# Side-chain chemistry at an antibody interface with a DUF11 domain-containing protein

This site poses a problem of mixed chemistry: a binder must cover nonpolar side chains on strands and loops while accommodating the acids and amides beside them. The target is a DUF11 domain-containing protein from unclassified Actinomycetota, and the binder is an antibody Fv. All structures and binding effects are computed predictions, not measurements.

Target: MATVGLALATAIAAQPVPTADLAIVSNTASAKHAKVGDEVTFTIVATNNGPDAADFNVMWSSDQLQLVSETCDLGISPDTPACEYGTVEPGVTLTTTVVAEVLSTGSKLAIGTGCMVEQTGVINDPNPENNCADATVKIGGKR

Starting Fv: VH: EVQLQESGPSLVKPSQTLSLTCSVTGDSVTSGYWSWIRKFPGNKLEYMGYIYSDEDLPYHPSLKSRISITRDTSKNQYYLQLNSVTTEDTATYYCASQPPYVWGAGTTVTVSS VL: DIVLTQSPATLSVTPGDSVSLSCRASQSVNFALHWYQQKSHESPRLLIKYALVRASGIPSRFSGSGSGTDFTLSINSVETEDFGMYFCQQFYSIHLTFGGGTKLEIK

Predicted starting complex, target first:
């Protein structure tokens, strides 16, 4: 492994790859408990930790909730279930809001998943595990 | 409206260099990412690489030692150069905007003795 | 590299049928998956972006579902213009890959 240092050497590391650490900072449900038919609001906070700018979307999905409405930051109109934010500079934080209705699936849990998706496919994300986050709501019963 | 059109030879001999041109209208090659993709006989698609700005950008690992993607901003064109071709490089070659939303018509290149 | 496995390889249907095409990834790609259509003698065109969002100008009979490793392209009431090849493509990794394709053909 004496040649490991050449990973960034000009001889074989021919192409720089733009790097952006895209992260869901938080995904928060408006309630911890809900009944079938209730609406729950998910607040998804996303950021670009850099060092490079990136084009990204914020996506939301669930197997137990039906999306009712979506509000994107910056006043942009959603392309539901996506908020397409375009180029986002390092350090910028954006909030996406989803209102969703609890479905009758028989599940005891409703999970809303928020994810960032880099649009170009050519950006290296060194920390891809932080690109998604879940928010969980318990279904049924009085609380 | 962005349009892309490939041009170049339809026949190349093994061990030679394949050179293709993509002519772009409706947008500048200095703006955004511009890619090359090929489709082998049997409908297998392979993403070859892209160019952004004047910097070299990552290529498919299997092609890394043989491929170069460059551009000429005065002609609004970008280019594929693939060295040391073999019959396994026979394919239809597409240029495309990245992410590949808009594709050229494609040009078929046969590598044969 | 992330392998995308499409099934079935060929799907024979009558116009008016509703169909589902599968794409399975060898590891999670979140929503970083596109679907393309390629008709005979044409270039591929984007149908569904980010697994779920119809591209501009795509008829509402096309829809995408799934995330992570299991993805579905659905066509509600197939029309004669829909026959051709369908490819999925992941862009989670900078080494972008395509699925092997599904051929949709008339029965």
């Amino acid at each position: 492994m004496a040649t490991v240092g050449l990973a960034l050497a000009t001889a074989i590391a021919a192409q720089p790859v733009p790097t952006a650490d895209l992260a869901i900072v938080s995904n928060t449900a408006s309630a911890k408990h809900a009944k079938v038919g209730d609406e729950v609001t998910f607040t998804i906070v996303a950021t670009n930790n850099g060092p490079d700018a990136a084009d990204f979307n914020v996506m939301w999905s669930s197997d137990q909730l039906q999306l009712v409405s979506e509000t994107c930051d910056l006043g942009i109109s959603p392309d539901t279930p996506a908020c397409e934010y375009g180029t986002v500079e390092p350090g910028v934080t954006l909030t996406t809001t989803v209102v969703a209705e609890v479905l009758s699936t028989g599940s005891k849990l409703a999970i809303g998943t928020g994810c960032m998706v880099e649009q170009t496919g050519v950006i290296n994300d060194p920390n891809p595990e932080n690109n998604c986050a879940d928010a969980t709501v318990k279904i049924g019963g009085k609380r | 409206e962005v349009q892309l059109q490939e041009s170049g030879p339809s026949l190349v001999k093994p061990s030679q260099t394949l050179s293709l041109t993509c002519s772009v209208t409706g947008d500048s090659v200095t703006s955004g990412y511009w890619s090359w993709i090929r489709k082998f006989p049997g409908n297998k698609l392979e993403y070859m690489g892209y160019i952004y700005s004047d910097e070299d950008l990552p290529y498919h690992p299997s092609l890394k030692s043989r491929i170069s993607i460059t551009r000429d901003t005065s002609k609004n064109q970008y280019y594929l150069q693939l060295n040391s071709v073999t019959t396994e490089d026979t394919a239809t070659y597409y240029c495309a905007s990245q992410p590949p939303y808009v594709w050229g018509a494609g040009t078929t290149v046969t590598v044969s003795s | 590299d992330i392998v995308l496995t499409q099934s079935p390889a060929t799907l024979s249907v009558t116009p008016g049928d509703s169909v589902s095409l599968s794409c399975r990834a060898s590891q999670s790609v979140n929503f970083a998956l596109h679907w393309y259509q390629q008709k005979s003698h044409e270039s591929p065109r984007l149908l569904i972006k980010y697994a779920l969002v119809r591209a501009s100008g795509i008829p509402s009979r096309f829809s995408g579902s799934g995330s992570g490793t299991d993805f579905t392209l659905s066509i509600n009431s197939v029309e004669t213009e829909d026959f051709g090849m369908y490819f999925c493509q992941q862009f989670y990794s900078i080494h972008l890959t395509f699925g092997g394709g599904t051929k949709l053909e008339i029965k």

Numbering is sequential along each chain. Binder residues are marked VH or VL; unmarked residues are the target's. The parent is the best design so far, and mutations carry forward only where stated.

## Mutant 1

Computationally, the binder with isoleucine in place of VH Pro58 and leucine in place of VH Pro99 binds far less favorably than the parent. Their packing against Val17 and Thr120, respectively, fades. The Fv shifts, losing hydrogen bonds to Gln119 and the Thr120 backbone, perhaps because the rigid prolines help position their loops.

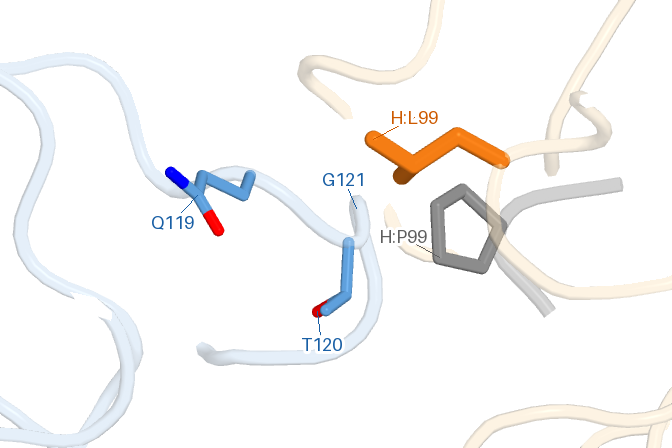
Leucine (orange) in place of VH Pro99 (gray), with target Gln119, Thr120 and Gly121 (blue). Only one of the repeated predictions is pictured each time, with dashes for its possible hydrogen bonds; the text counts only contacts that most of the models share.

## Mutant 2

Introducing isoleucine, arginine and aspartate in place of VL Leu52, VL Tyr92 and VL Ser93 is predicted to loosen the parent's grip greatly. The isoleucine keeps Met59 and Pro81, but arginine only grazes Pro128, where the aromatic ring rested. The Fv moves and loses its Gln119 hydrogen bond.

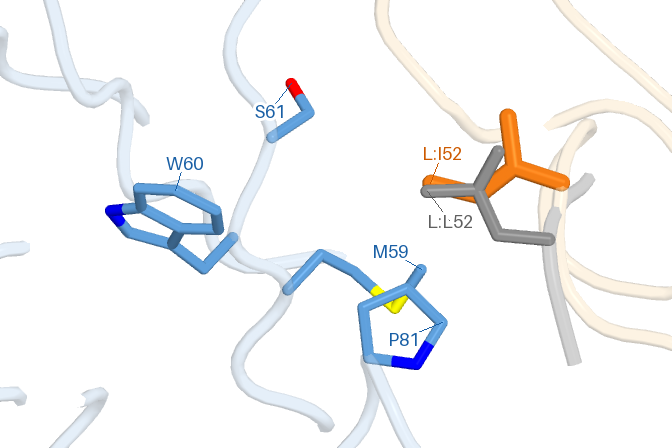
Isoleucine in place of VL Leu52, with target Met59 and Pro81.

## Mutant 3

With arginine, aspartate and glutamate in place of VH Glu55, VH Leu57 and VH Gln98, the modelled interface is much less stable. The pose shifts, and VH 98 loses Val122 and its hydrogen bond to the Thr120 backbone, possibly because glutamate lacks glutamine's donor group.

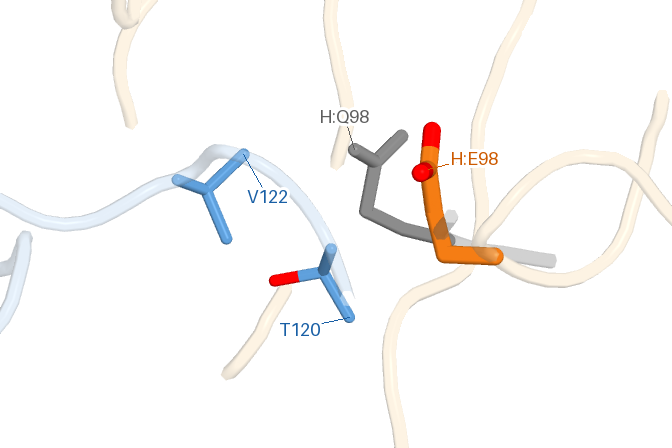
Glutamate in place of VH Gln98, with target Thr120 and Val122.

## Mutant 4

Given arginine, glycine and aspartate in place of VH Tyr33, VL Asn30 and VL Ser93, the mutant is expected to fall far short of the parent. No reliable pose emerges. In the parent, the tyrosine covers Thr120 and Val122 and the asparagine meets Cys132, packing that may be lost.

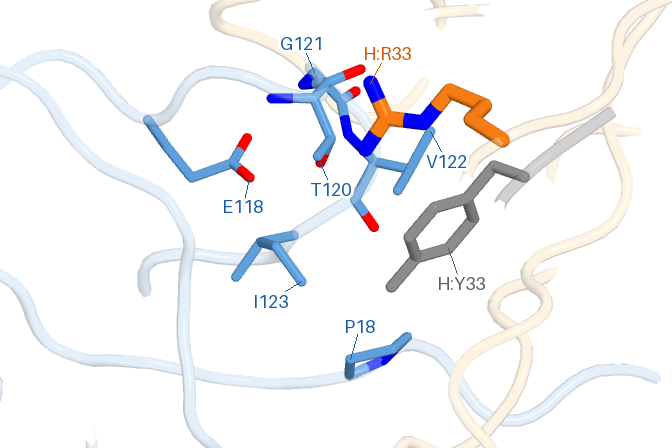
Arginine in place of VH Tyr33, overlaid on the parent's pose, with target Thr120 and Val122.

## Mutant 5

For leucine in place of VL Phe31 and arginine in place of VL Tyr50, the prediction is a large loss of affinity. The pose is uncertain, but two well-connected rings are gone: phenylalanine against Met59, Ser61, Cys115 and Val117, and tyrosine hydrogen-bonded to Asn57, Glu84 and Gln119.

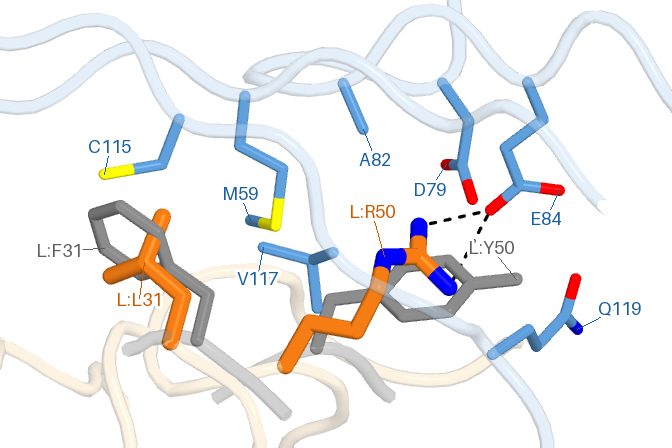
Arginine and leucine in place of VL Tyr50 and VL Phe31, with target Met59, Glu84 and Val117.

## Mutant 6

With arginine, methionine and phenylalanine in place of VL Leu52, VL Ile94 and VL Leu96, the Fv is predicted to associate far less readily. It cannot be placed confidently. Charge or altered bulk may disrupt the parent's aliphatic contacts with Met59, Pro81, Val17, Val122 and Gly121.

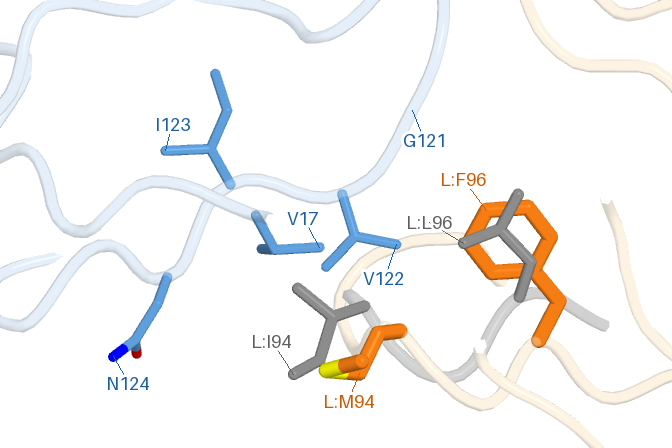
Methionine and phenylalanine in place of VL Ile94 and VL Leu96, with target Val17, Gly121 and Val122.

## Mutant 7

Computationally, the binder with glutamine in place of VH Tyr59 and serine in place of VL Leu52 binds far less favorably. Its geometry is unresolved. The original tyrosine contacts Gln15, and serine is probably too small to cover Met59 and Pro81 as leucine does.

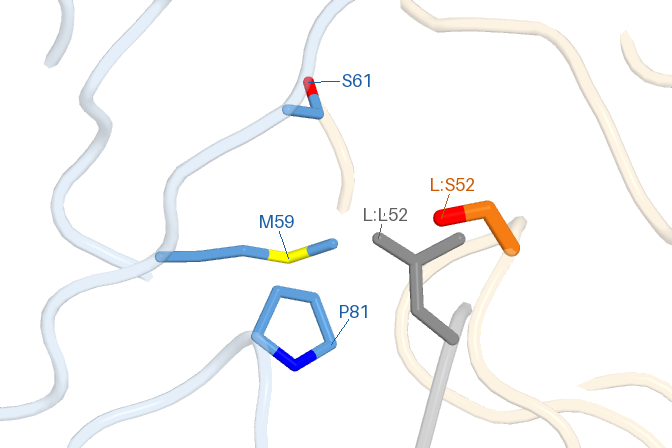
Serine in place of VL Leu52, with target Met59, Ser61 and Pro81.

## Mutant 8

Introducing glutamine in place of VH Glu55 and asparagine in place of VL Phe31 sharply loosens the predicted grip. No dependable pose results. Because VH Glu55 makes no lasting contact, losing the ring over Met59 and Val117 is the likelier cause.

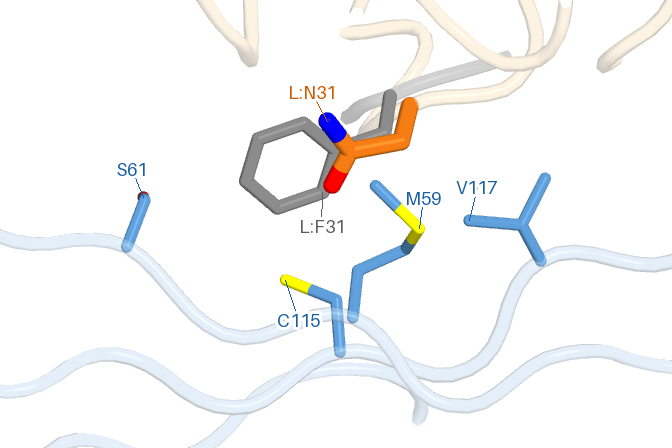
Asparagine in place of VL Phe31, overlaid on the parent's pose, with target Met59 and Val117.

## Mutant 9

With arginine in place of VH Leu57 and isoleucine in place of VL Leu52, the modelled interface is much less stable. Arginine finds no steady partner, while isoleucine, branched nearer the backbone, keeps Met59 but loses Pro81. The shifted Fv gains a Val117 contact but sheds contacts with Val122 and Cys132 and the Gln119 hydrogen bond.

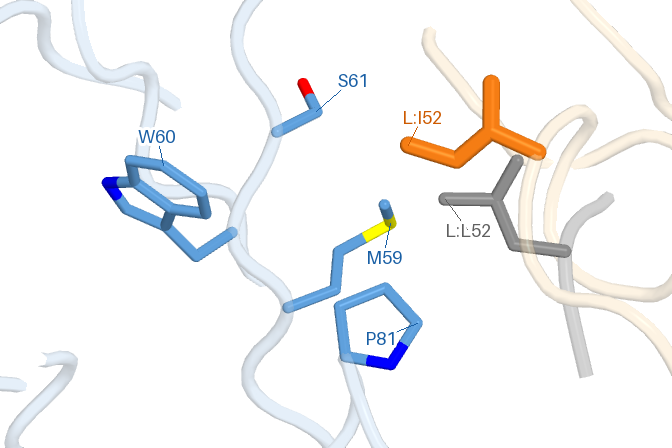
Isoleucine in place of VL Leu52, with target Met59, Trp60, Ser61 and Pro81.

## Mutant 10

Given arginine in place of VH Tyr50 and methionine in place of both VH Pro58 and VL Phe91, binding is expected to fall far below the parent's. Placement is uncertain. The replaced rings rest on Val122, on Val17, and on Val117, Gln119 and Gly121, respectively; flexible chains may fit these surfaces poorly.

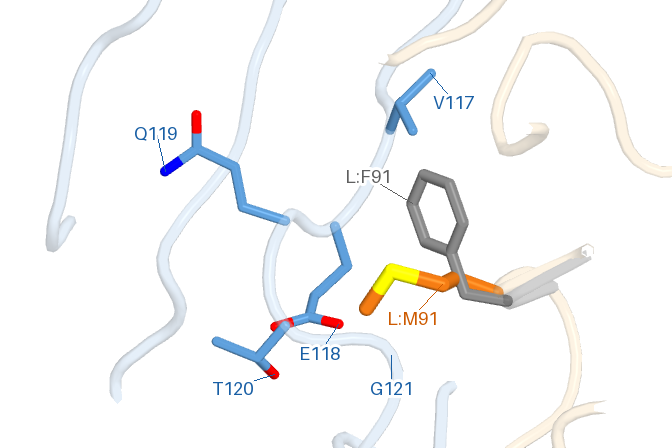
Methionine in place of VL Phe91, overlaid on the parent's pose, with target Val117, Gln119 and Gly121.

## Mutant 11

For tyrosine, arginine and serine in place of VH Leu57, VH Tyr59 and VL Tyr50, the prediction is a gain of affinity. Serine retains Met59 packing and the Gln119 hydrogen bond but releases Asn57 and Glu84. The new VH residues only brush Pro16 and Val17, so the contacts do not explain the gain. All three mutations carry forward.

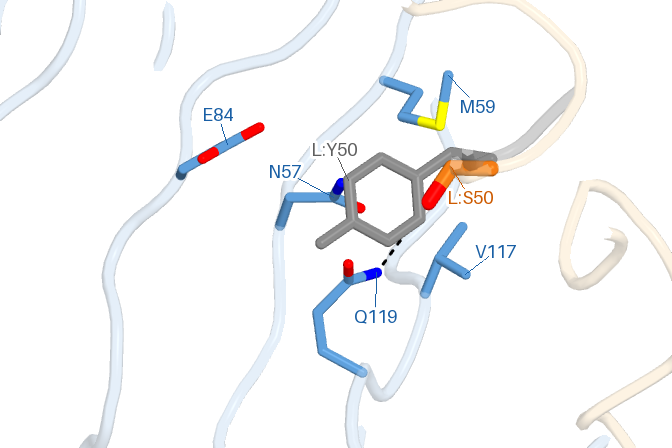
Serine in place of VL Tyr50, with target Asn57, Met59, Glu84 and Gln119.

## Mutant 12

With glutamate in place of VH Tyr101 and tyrosine in place of VL Ser50, the Fv is predicted to associate about as readily as the parent. The restored ring regains Asn57 and Glu84 packing and keeps the Gln119 hydrogen bond. Glutamate has no steady partner, and packing on Thr120 and Glu118 lapses elsewhere, perhaps offsetting this.

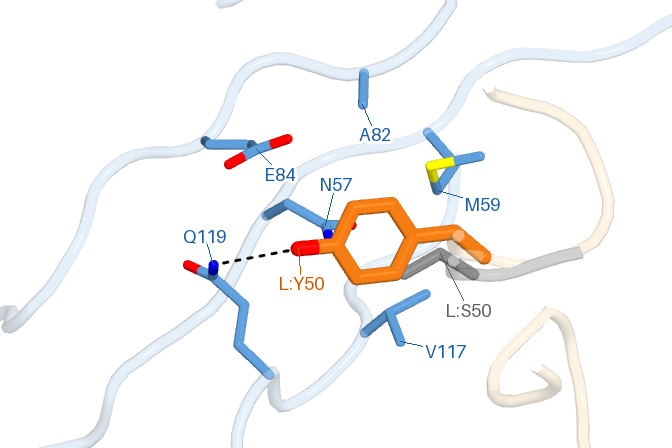
Tyrosine in place of VL Ser50, with target Asn57, Met59, Glu84 and Gln119.

## Mutant 13

Computationally, the binder with histidine, leucine and tryptophan in place of VH Arg59, VH Tyr101 and VL Tyr92 binds less favorably. Tryptophan settles against Pro128, and VH Tyr33 takes over the Thr120 backbone hydrogen bond from VH Gln98. Losing the Gln119 hydrogen bond and VH Pro99's packing on Thr120 may outweigh these contacts.

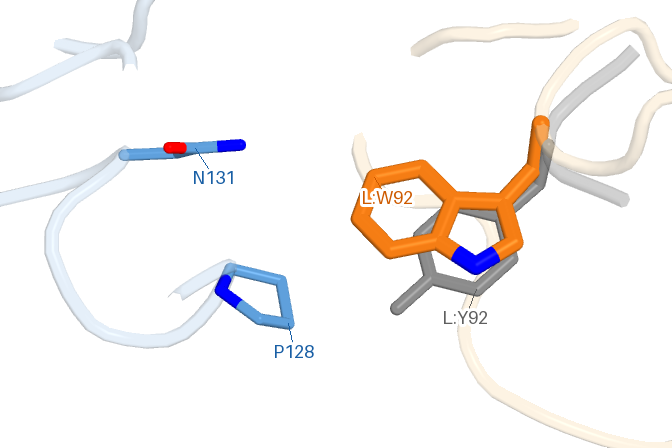
Tryptophan in place of VL Tyr92, with the parent overlaid on the new pose, beside target Pro128 and Asn131.

## Mutant 14

Introducing asparagine in place of VH Asp56 and leucine in place of VL Val53 improves the predicted grip. VL 53 exchanges its contact with charged Asp79 for nonpolar Ala82, plausibly a better match, while VH 56 still only skims Gln15. Neither effect is isolated, and both mutations carry forward.

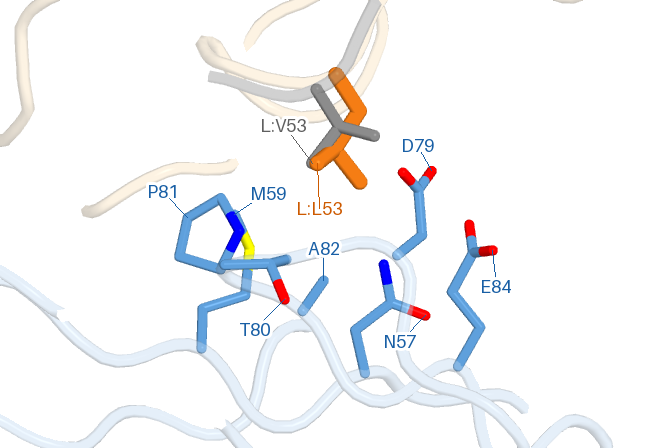
Leucine in place of VL Val53, with target Asp79, Pro81 and Ala82.

## Mutant 15

With tryptophan in place of VH Tyr57 and aspartate in place of VL Leu53, the modelled interface is less stable. Tryptophan adds Pro16 packing and a backbone hydrogen bond to Gln15. Aspartate, however, gives up Ala82 and sits near Asp79 and Glu84, where repulsion probably dominates.

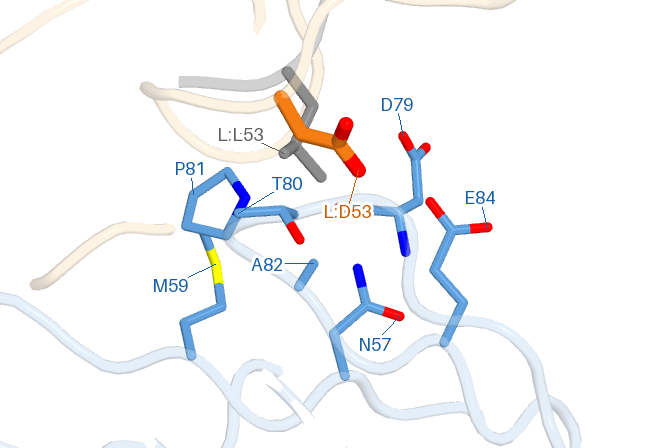
Aspartate in place of VL Leu53, with target Asp79, Ala82 and Glu84.

## Mutant 16

Given arginine in place of VH Pro99 and glutamine in place of VL Phe31, binding is expected to trail the parent's badly. No trustworthy pose appears. Flexible polar chains probably substitute poorly for proline against Thr120 and phenylalanine against Met59, Cys115 and Val117.

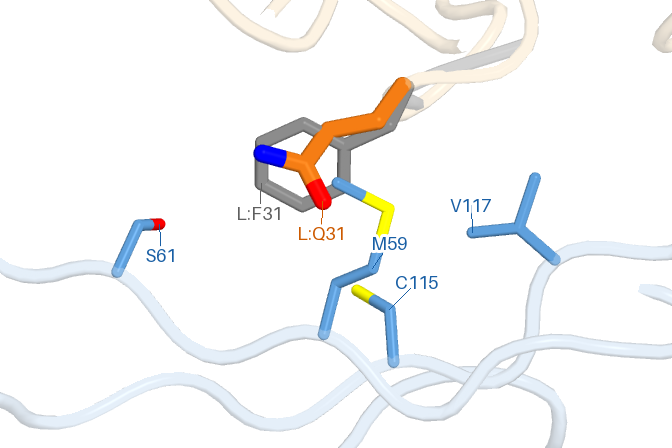
Glutamine in place of VL Phe31, overlaid on the parent's pose, with target Met59, Cys115 and Val117.

## Mutant 17

For serine, isoleucine and arginine in place of VL Phe91, VL Ser93 and VL Leu96, the prediction is a large loss of affinity. The arrangement is unresolved, but removing the ring from Val117, Glu118 and Gln119, or crowding Gly121, could be responsible.

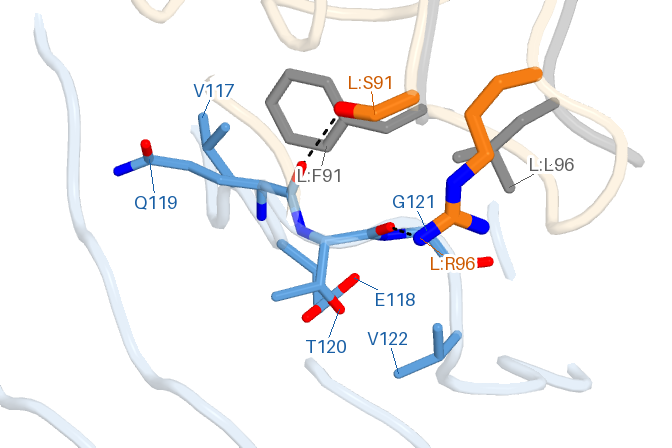
Serine and arginine in place of VL Phe91 and VL Leu96, with target Val117 through Val122.

## Final design and target preferences

Mutant 14 is the best design, with a confidently modelled interface and better predicted binding than the start. It has acquired VH Asn56, VH Tyr57, VH Arg59, VL Ser50 and VL Leu53.

Final Fv: VH: EVQLQESGPSLVKPSQTLSLTCSVTGDSVTSGYWSWIRKFPGNKLEYMGYIYSDENYPRHPSLKSRISITRDTSKNQYYLQLNSVTTEDTATYYCASQPPYVWGAGTTVTVSS VL: DIVLTQSPATLSVTPGDSVSLSCRASQSVNFALHWYQQKSHESPRLLIKSALLRASGIPSRFSGSGSGTDFTLSINSVETEDFGMYFCQQFYSIHLTFGGGTKLEIK

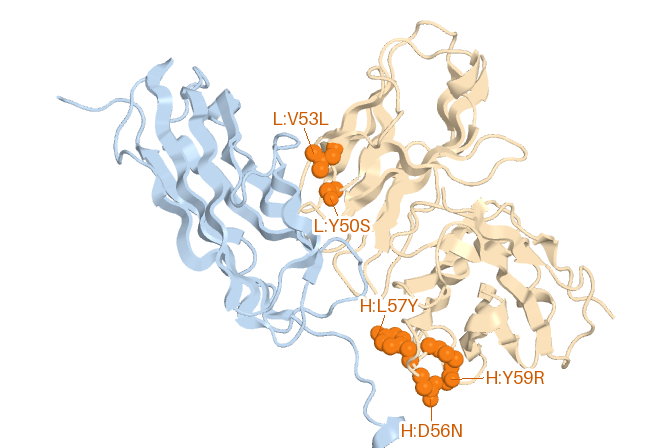
The final complex, with the target pale blue, the binder pale orange and the changed side chains as orange spheres.

Every mutant combines changes, so preferences at single positions are inferences. The predictions favor aromatic cover for the strands and adjoining loop: VL Phe31 over Met59, Ser61, Cys115 and Val117, and VL Phe91 along Val117 to Gln119. Nearby, they favor leucines at VL 52 and VL 53 against Met59, Pro81 and Ala82, with VL Lys49 forming a salt bridge to Glu84.

The target loop from Gln119 to Asn124 is held by the rings of VH Tyr33, VH Tyr50 and VH Pro99 and by aliphatic VL Ile94 and VL Leu96. The favored designs also hydrogen-bond to it, through VH Gln98 to the Thr120 backbone and through serine or tyrosine at VL 50 to Gln119.

The predictions disfavor an acid near Asp79 and Glu84, smaller or polar replacements for the central phenylalanines, altered shape at VL 52, and arginine at the main nonpolar packing positions.